Q: What surface of the target does this binder cover?

A: The target is an AAA-ATPase, and the binder, a nanobody, lies along one of its strands and against nearby helices, using CDR2 and adjoining framework. All structures and binding outcomes here are computed predictions, not measurements.

Q: The target sequence is: MTTIVVADRVERAKRLGAELGLQGRVHPVNIRDVHTGHACRGMTADLILIDDTAWPLDEHARETLGATLIGSDNGQMYRLERVSAEGRPQGQHD

The starting binder is: QVQLQESGGGLVQPGGSLRLSCAASGTISFGDVVGWYRQAPGKERELVASIIGDRFKIYAESVEGRFTISRDNVKNTLYLQMNSLKPEDTAMYYCRDGQTNSWGQGTQVTVSS

Computed backbone of the complex, before any changes:
Amino acid sequence: MTTIVVADRVERAKRLGAELGLQGRVHPVNIRDVHTGHACRGMTADLILIDDTAWPLDEHARETLGATLIGSDNGQMYRLERVSAEGRPQGQHD
Amino acid sequence: QVQLQESGGGLVQPGGSLRLSCAASGTISFGDVVGWYRQAPGKERELVASIIGDRFKIYAESVEGRFTISRDNVKNTLYLQMNSLKPEDTAMYYCRDGQTNSWGQGTQVTVSS
């Protein structure tokens, strides 16, 4: 099973994969590299997980990531939403 | 053992809303990983939304921004709020408790076009 994890930074994507206990091959990816075409080229995946920090996807990113799923029988793309520990919104910083 | 009962499905026009409920009863409450799945005729059952512990919610890209999963641990109930419904959302919707791998009987959602 091959999973691409997308976030605003590779380090965040790596930690998210570890937090979720993902098994198999995990490719942590920066969303900016998806936009430039430097990531995901030649990759195939069974699952794509999109962190809040990389959401929303523009059309180019969606097509680029979607292409990695074509070789999988049941390839799926999901958005992950983090829940605050207290369940209340945290302040956003620019 | 866990008995899961879905409710709240029905016939609705495109753009409409429905709220699905799944009550868990018996001697066991919902576990940490819970979710809603759907299956359209002739298709495989697919994950729609899930809650993982108190840390994550997961949504299929196709329903993001339109559906909201939630749970009420006091009532031992799982919910799916479905807004802006489209004909492609037509399916049987099932709740699942990942701890016991238990499924409900399903509730039909039909979005007429």

Numbering runs sequentially along each chain, without an antibody scheme. Binder Ile58, in CDR2, rests against target Tyr78 and Leu80. Is Ile58→Leu predicted to improve on the start?

A: No, they are roughly equal, so the start remains the running best. Leucine touches Tyr78 but not Leu80; its similar size and greasiness probably suffice.

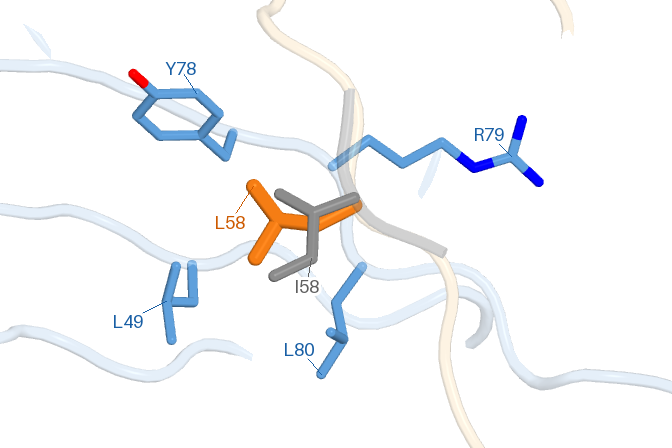
Ile58→Leu near target Tyr78 and Leu80, with the old side chain gray, the new one orange and target residues blue. In every panel, a dashed line is a polar contact in that particular model; the description keeps to bonds found in a majority of the models.

Q: Binder Lys57 and Tyr59 form backbone hydrogen bonds with target Glu81 and Arg79 respectively, and Lys57 touches target Val83. How do Lys57→Arg and Tyr59→Ile affect binding?

A: Positively, by prediction, and this mutant becomes the running best. Contacts are unchanged, leaving the gain unexplained.

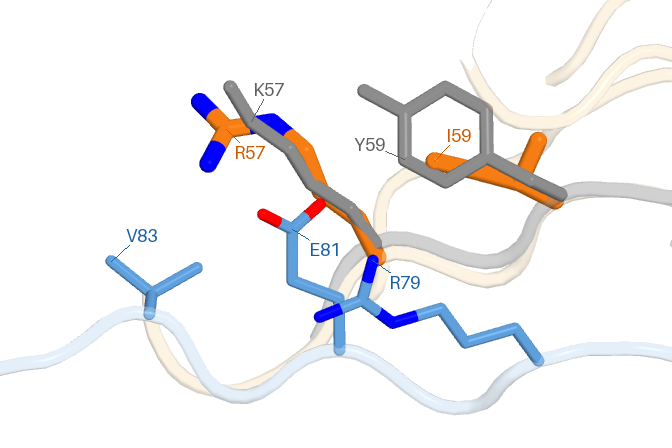
Lys57→Arg and Tyr59→Ile near target Arg79, Glu81 and Val83.

Q: Binder Phe56 nestles among target Leu16, Glu19, Leu20, Leu80 and Arg82, while Arg57 meets target Glu81 and Val83. Do Phe56→Met and Arg57→Gly help, or are they a liability?

A: They are a large predicted liability. No reliable bound arrangement emerges. Losing the ring may empty a hydrophobic patch, and glycine may loosen the strand.

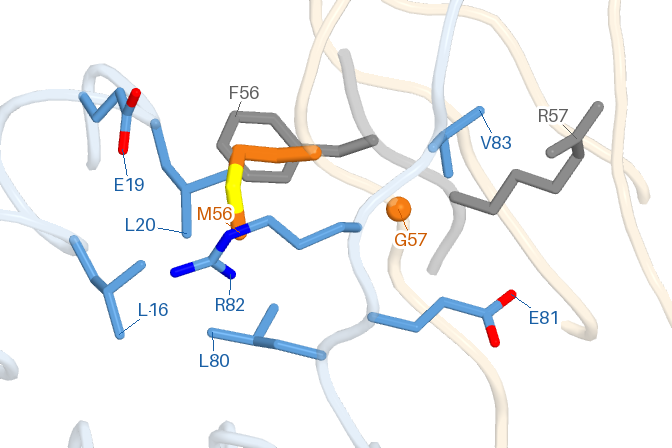
Phe56→Met and Arg57→Gly near target Leu16, Leu20 and Glu81.

Q: Binder Arg55 makes a salt bridge with target Glu19 and a backbone bond with Val83. Is Arg55→Pro worse than the running best?

A: Yes, far worse in the model. The backbone bond survives, but the salt bridge goes, and binder Glu64 ends up near the like-charged target Glu81. Proline's rigidity may distort the loop.

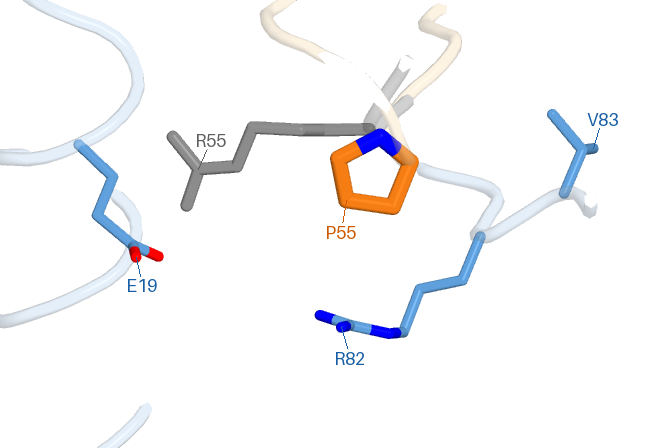
Arg55→Pro near target Glu19, Arg82 and Val83.

Q: Take that same arginine, plus binder Ile59, backbone-bonded to target Arg79. Do Arg55→Val and Ile59→Tyr strengthen the hold?

A: No, predicted binding weakens. Both backbone bonds persist, but the bridge to target Glu19 disappears and binder Glu61 leaves target Trp55. Either swap could be responsible.

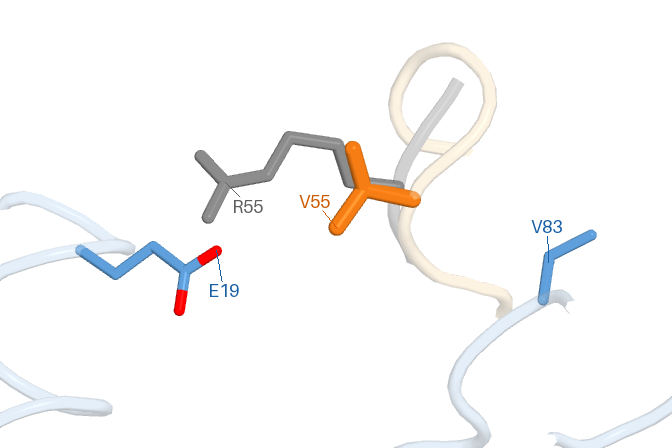
Arg55→Val near target Glu19 and Val83.

Q: With binder Phe56 on the target's leucine patch and Arg57 on its strand, do Phe56→Asn and Arg57→His reduce affinity?

A: Yes, computed affinity falls sharply. The binder has no convincing placement. Polar asparagine probably suits the leucines poorly, though histidine may contribute.

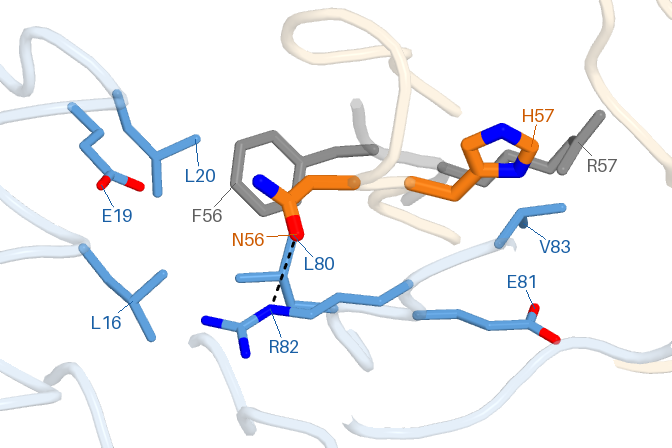
Phe56→Asn and Arg57→His near target Leu16, Leu20 and Glu81.

Q: In CDR2, Ile52 grazes target Leu20 and Asp54 grazes target Val83. Are Ile52→Trp and Asp54→Ile a predicted improvement?

A: No, about level. Tryptophan settles against Leu20 and binder Glu44 reaches target Asn74, but binder Phe56 loses target Arg82, so the changes may cancel.

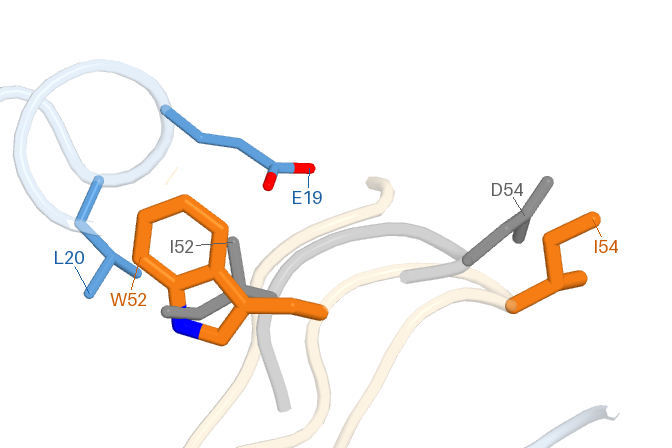
Ile52→Trp and Asp54→Ile near target Glu19 and Leu20.

Q: Binder Phe30, in CDR1, has no lasting target contact, while Ile58 touches target Tyr78 and Leu80. What is the impact of Phe30→Asp with Ile58→Leu?

A: Positive, the predictions say, and both join the running best. Asp30 makes no stable contact either, and Leu58 keeps the same partners, so contacts don't explain why.

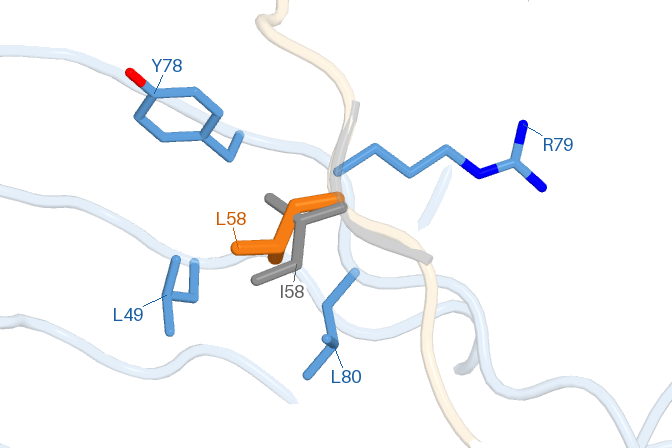
Ile58→Leu near target Tyr78 and Leu80.

Q: Binder Leu58 now covers target Tyr78 and Leu80, and Ile59 leans on target Arg79. Are Leu58→Ile and Ile59→Tyr a help or a liability?

A: A predicted liability. Position 58 keeps its partners, while tyrosine retains only the backbone bond to Arg79. The lost packing may matter.

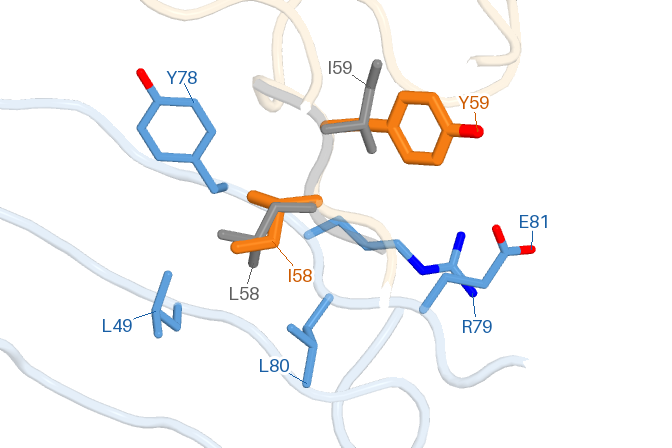
Leu58→Ile and Ile59→Tyr near target Tyr78, Arg79 and Leu80.

Q: Is Ile59→Tyr alone, at that contact with target Arg79, worse than the running best?

A: Yes, it is modelled as worse. Again the backbone bond stays and the packing goes, suggesting tyrosine could account for the previous setback too.

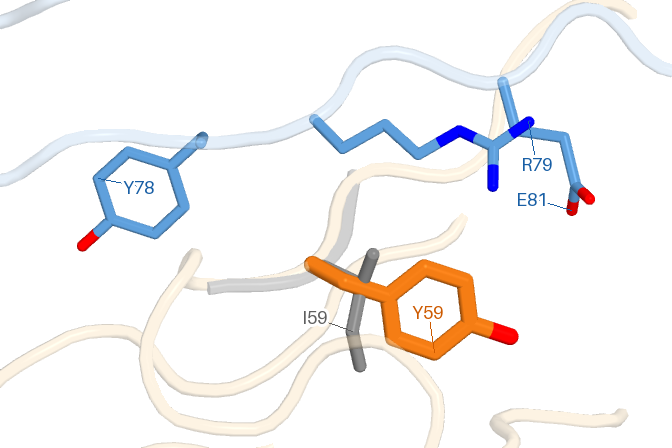
Ile59→Tyr near target Tyr78, Arg79 and Glu81.

Q: Binder Arg57 bonds to target Glu81's backbone and touches Val83. Does Arg57→Lys strengthen the hold?

A: No, predicted binding stays about where it is. Lysine loses Val83 but keeps the backbone bond and positive charge, which may be enough.

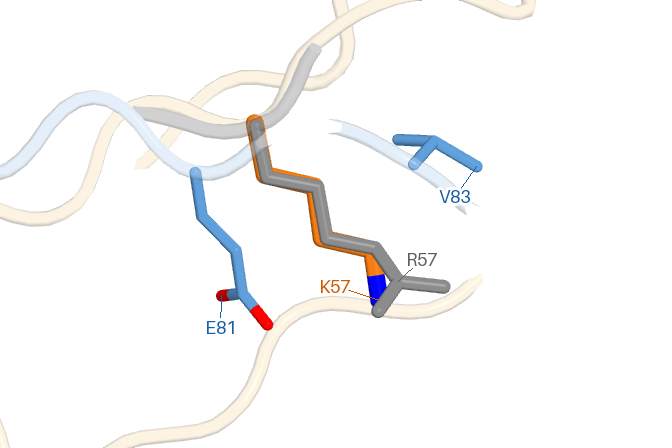
Arg57→Lys near target Glu81 and Val83.

Q: Binder Phe56 spans the target's helical Leu16 and Leu20 and its strand's Leu80. Does Phe56→Val reduce affinity?

A: Yes, expected affinity drops steeply. No trustworthy complex appears. Valine is hydrophobic but probably too short to cover this patch.

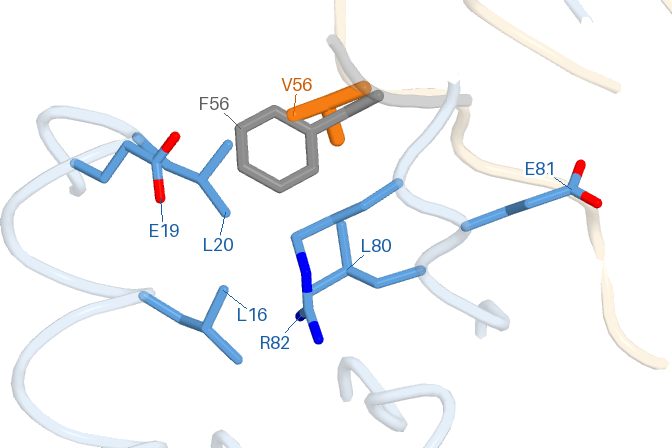
Phe56→Val near target Leu16, Leu20 and Leu80.

Q: Binder Asp54 only brushes target Val83, Ser84 and Ala85. Is Asp54→Met predicted to beat the running best?

A: No, they are comparable. Methionine merely skims Val83, suggesting this position is peripheral.

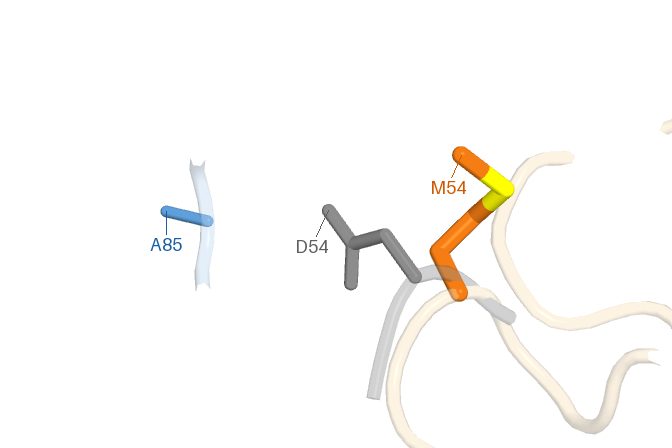
Asp54→Met near target Ala85.

Q: How about Asp54→Asn at that fringe, together with Ile59→Tyr against target Arg79?

A: The predicted impact is negative. Asparagine brushes target Val83 and Glu86, and tyrosine loses the Arg79 packing. Given its result alone, tyrosine is the likelier cause.

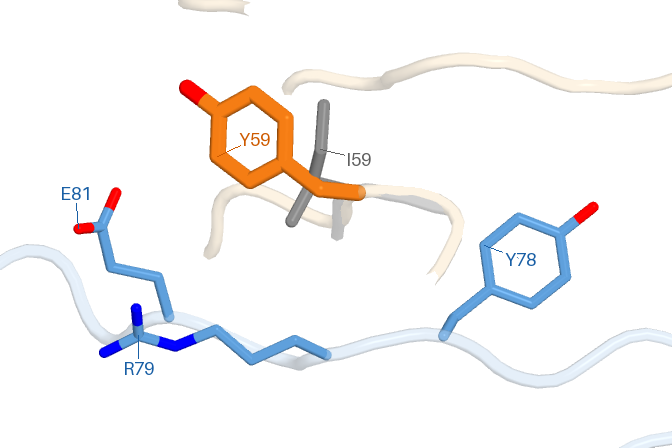
Ile59→Tyr near target Tyr78, Arg79 and Glu81.

Q: Binder Ile59 both bonds to and leans on target Arg79. Does Ile59→Thr improve binding, or is it a liability?

A: It improves predicted binding and enters the running best. Threonine keeps only the backbone bond, so lost packing alone cannot explain tyrosine's showing. Elsewhere, binder Glu61 gains target Trp55 and binder Ser62 hydrogen-bonds to target Gln76. Perhaps a compact, beta-branched residue suits this strand.

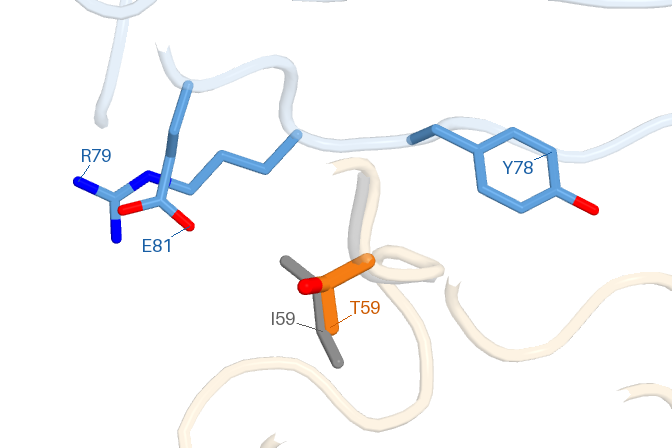
Ile59→Thr near target Tyr78, Arg79 and Glu81.

Q: Binder Arg57 now also forms a salt bridge with target Glu81, and Leu58 sits on target Tyr78 and Leu80. Is the mutant with Arg57→Lys and Leu58→Pro worse?

A: Yes, much worse by prediction. It finds no dependable binding position. Since lysine is tolerated in an earlier mutant, suspicion falls on proline, which tends to disrupt strands.

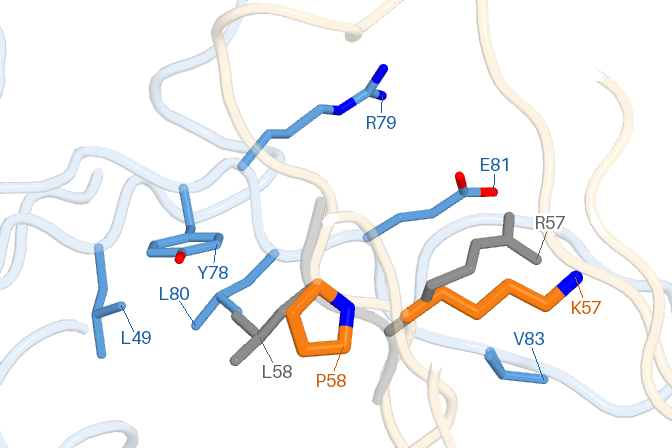
Arg57→Lys and Leu58→Pro near target Tyr78, Leu80 and Glu81.

Q: Binder Gly31, in CDR1, has no regular target partner, and Arg55 now has just its backbone bond to target Val83. Do Gly31→Ser and Arg55→Gln strengthen the hold?

A: No, modelled binding hardly moves. Ser31 gains no partner and glutamine preserves the bond, which may be why.

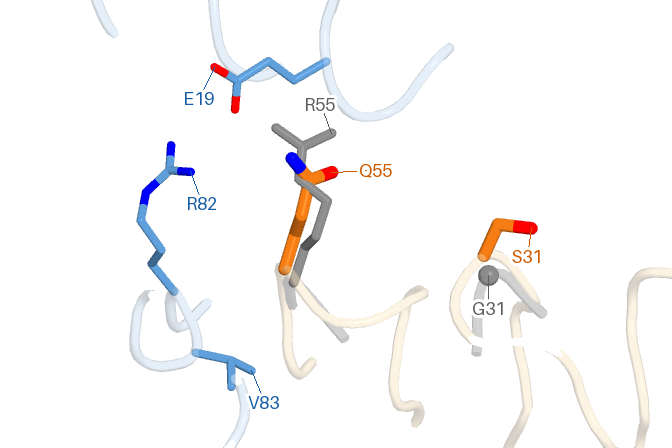
Arg55→Gln and Gly31→Ser, with target Glu19, Arg82 and Val83.

Q: Does Arg55→Gln alone, at that bond to target Val83, reduce affinity?

A: No, predicted affinity seems steady. The bond remains, and with no salt bridge to lose in this background, the charge appears dispensable.

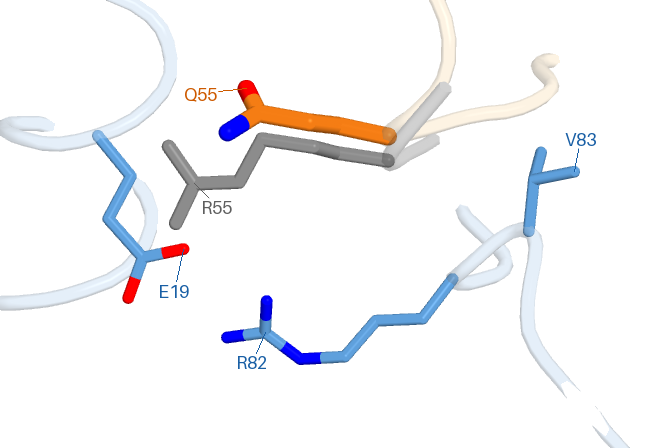
Arg55→Gln near target Glu19, Arg82 and Val83.

Q: Binder Leu58 lies against target Tyr78 and Leu80. Is Leu58→Ser predicted to be an improvement?

A: No, a large step backward. Serine still touches Tyr78 and hydrogen-bonds to target Arg79's backbone, but loses Leu80, while framework contacts with target Asn74 and Gln76 vanish. The new bond apparently cannot replace hydrophobic bulk.

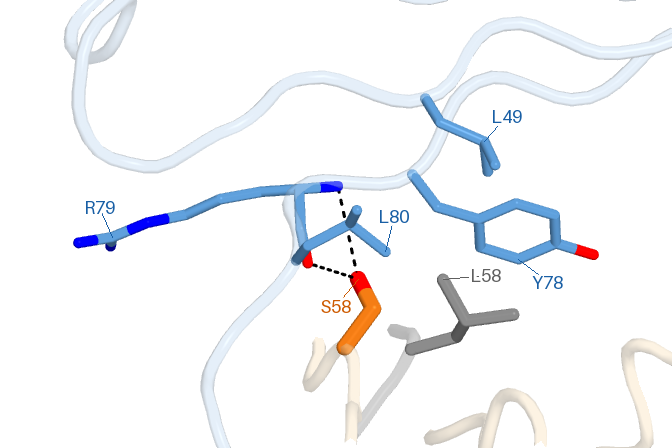
Leu58→Ser near target Tyr78, Arg79 and Leu80.

Q: Which design is best overall?

A: The one carrying Phe30→Asp, Lys57→Arg, Ile58→Leu and Tyr59→Thr, which is predicted to bind far better than the start, with a confidently modelled interface.

Its sequence is: QVQLQESGGGLVQPGGSLRLSCAASGTISDGDVVGWYRQAPGKERELVASIIGDRFRLTAESVEGRFTISRDNVKNTLYLQMNSLKPEDTAMYYCRDGQTNSWGQGTQVTVSS

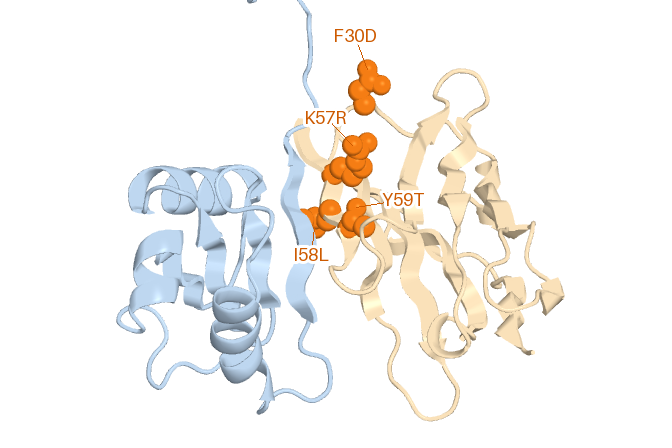
The whole final complex, target pale blue and binder pale orange, with side chains that differ from the start as orange spheres.

Q: What does this target want from a binder?

A: The predictions favor a strand paired with the target's own: binder positions 55, 57, 59 and 61 make backbone bonds to target Val83, Glu81, Arg79 and Met77. They favor phenylalanine at 56 over the leucine patch, leucine or isoleucine at 58 against target Tyr78 and Leu80, and arginine or lysine at 57. At 59, threonine leads isoleucine, which leads tyrosine. Position 55 accepts arginine or glutamine, and 54 seems tolerant.

In the framework, Leu47 and Ala60 touch target Tyr78, while Glu61 and Glu64 form salt bridges with target Arg62 and Arg79, though no swap tests them. The predictions argue against proline in the pairing segment, giving up the ring at 56, and a small polar side chain at 58.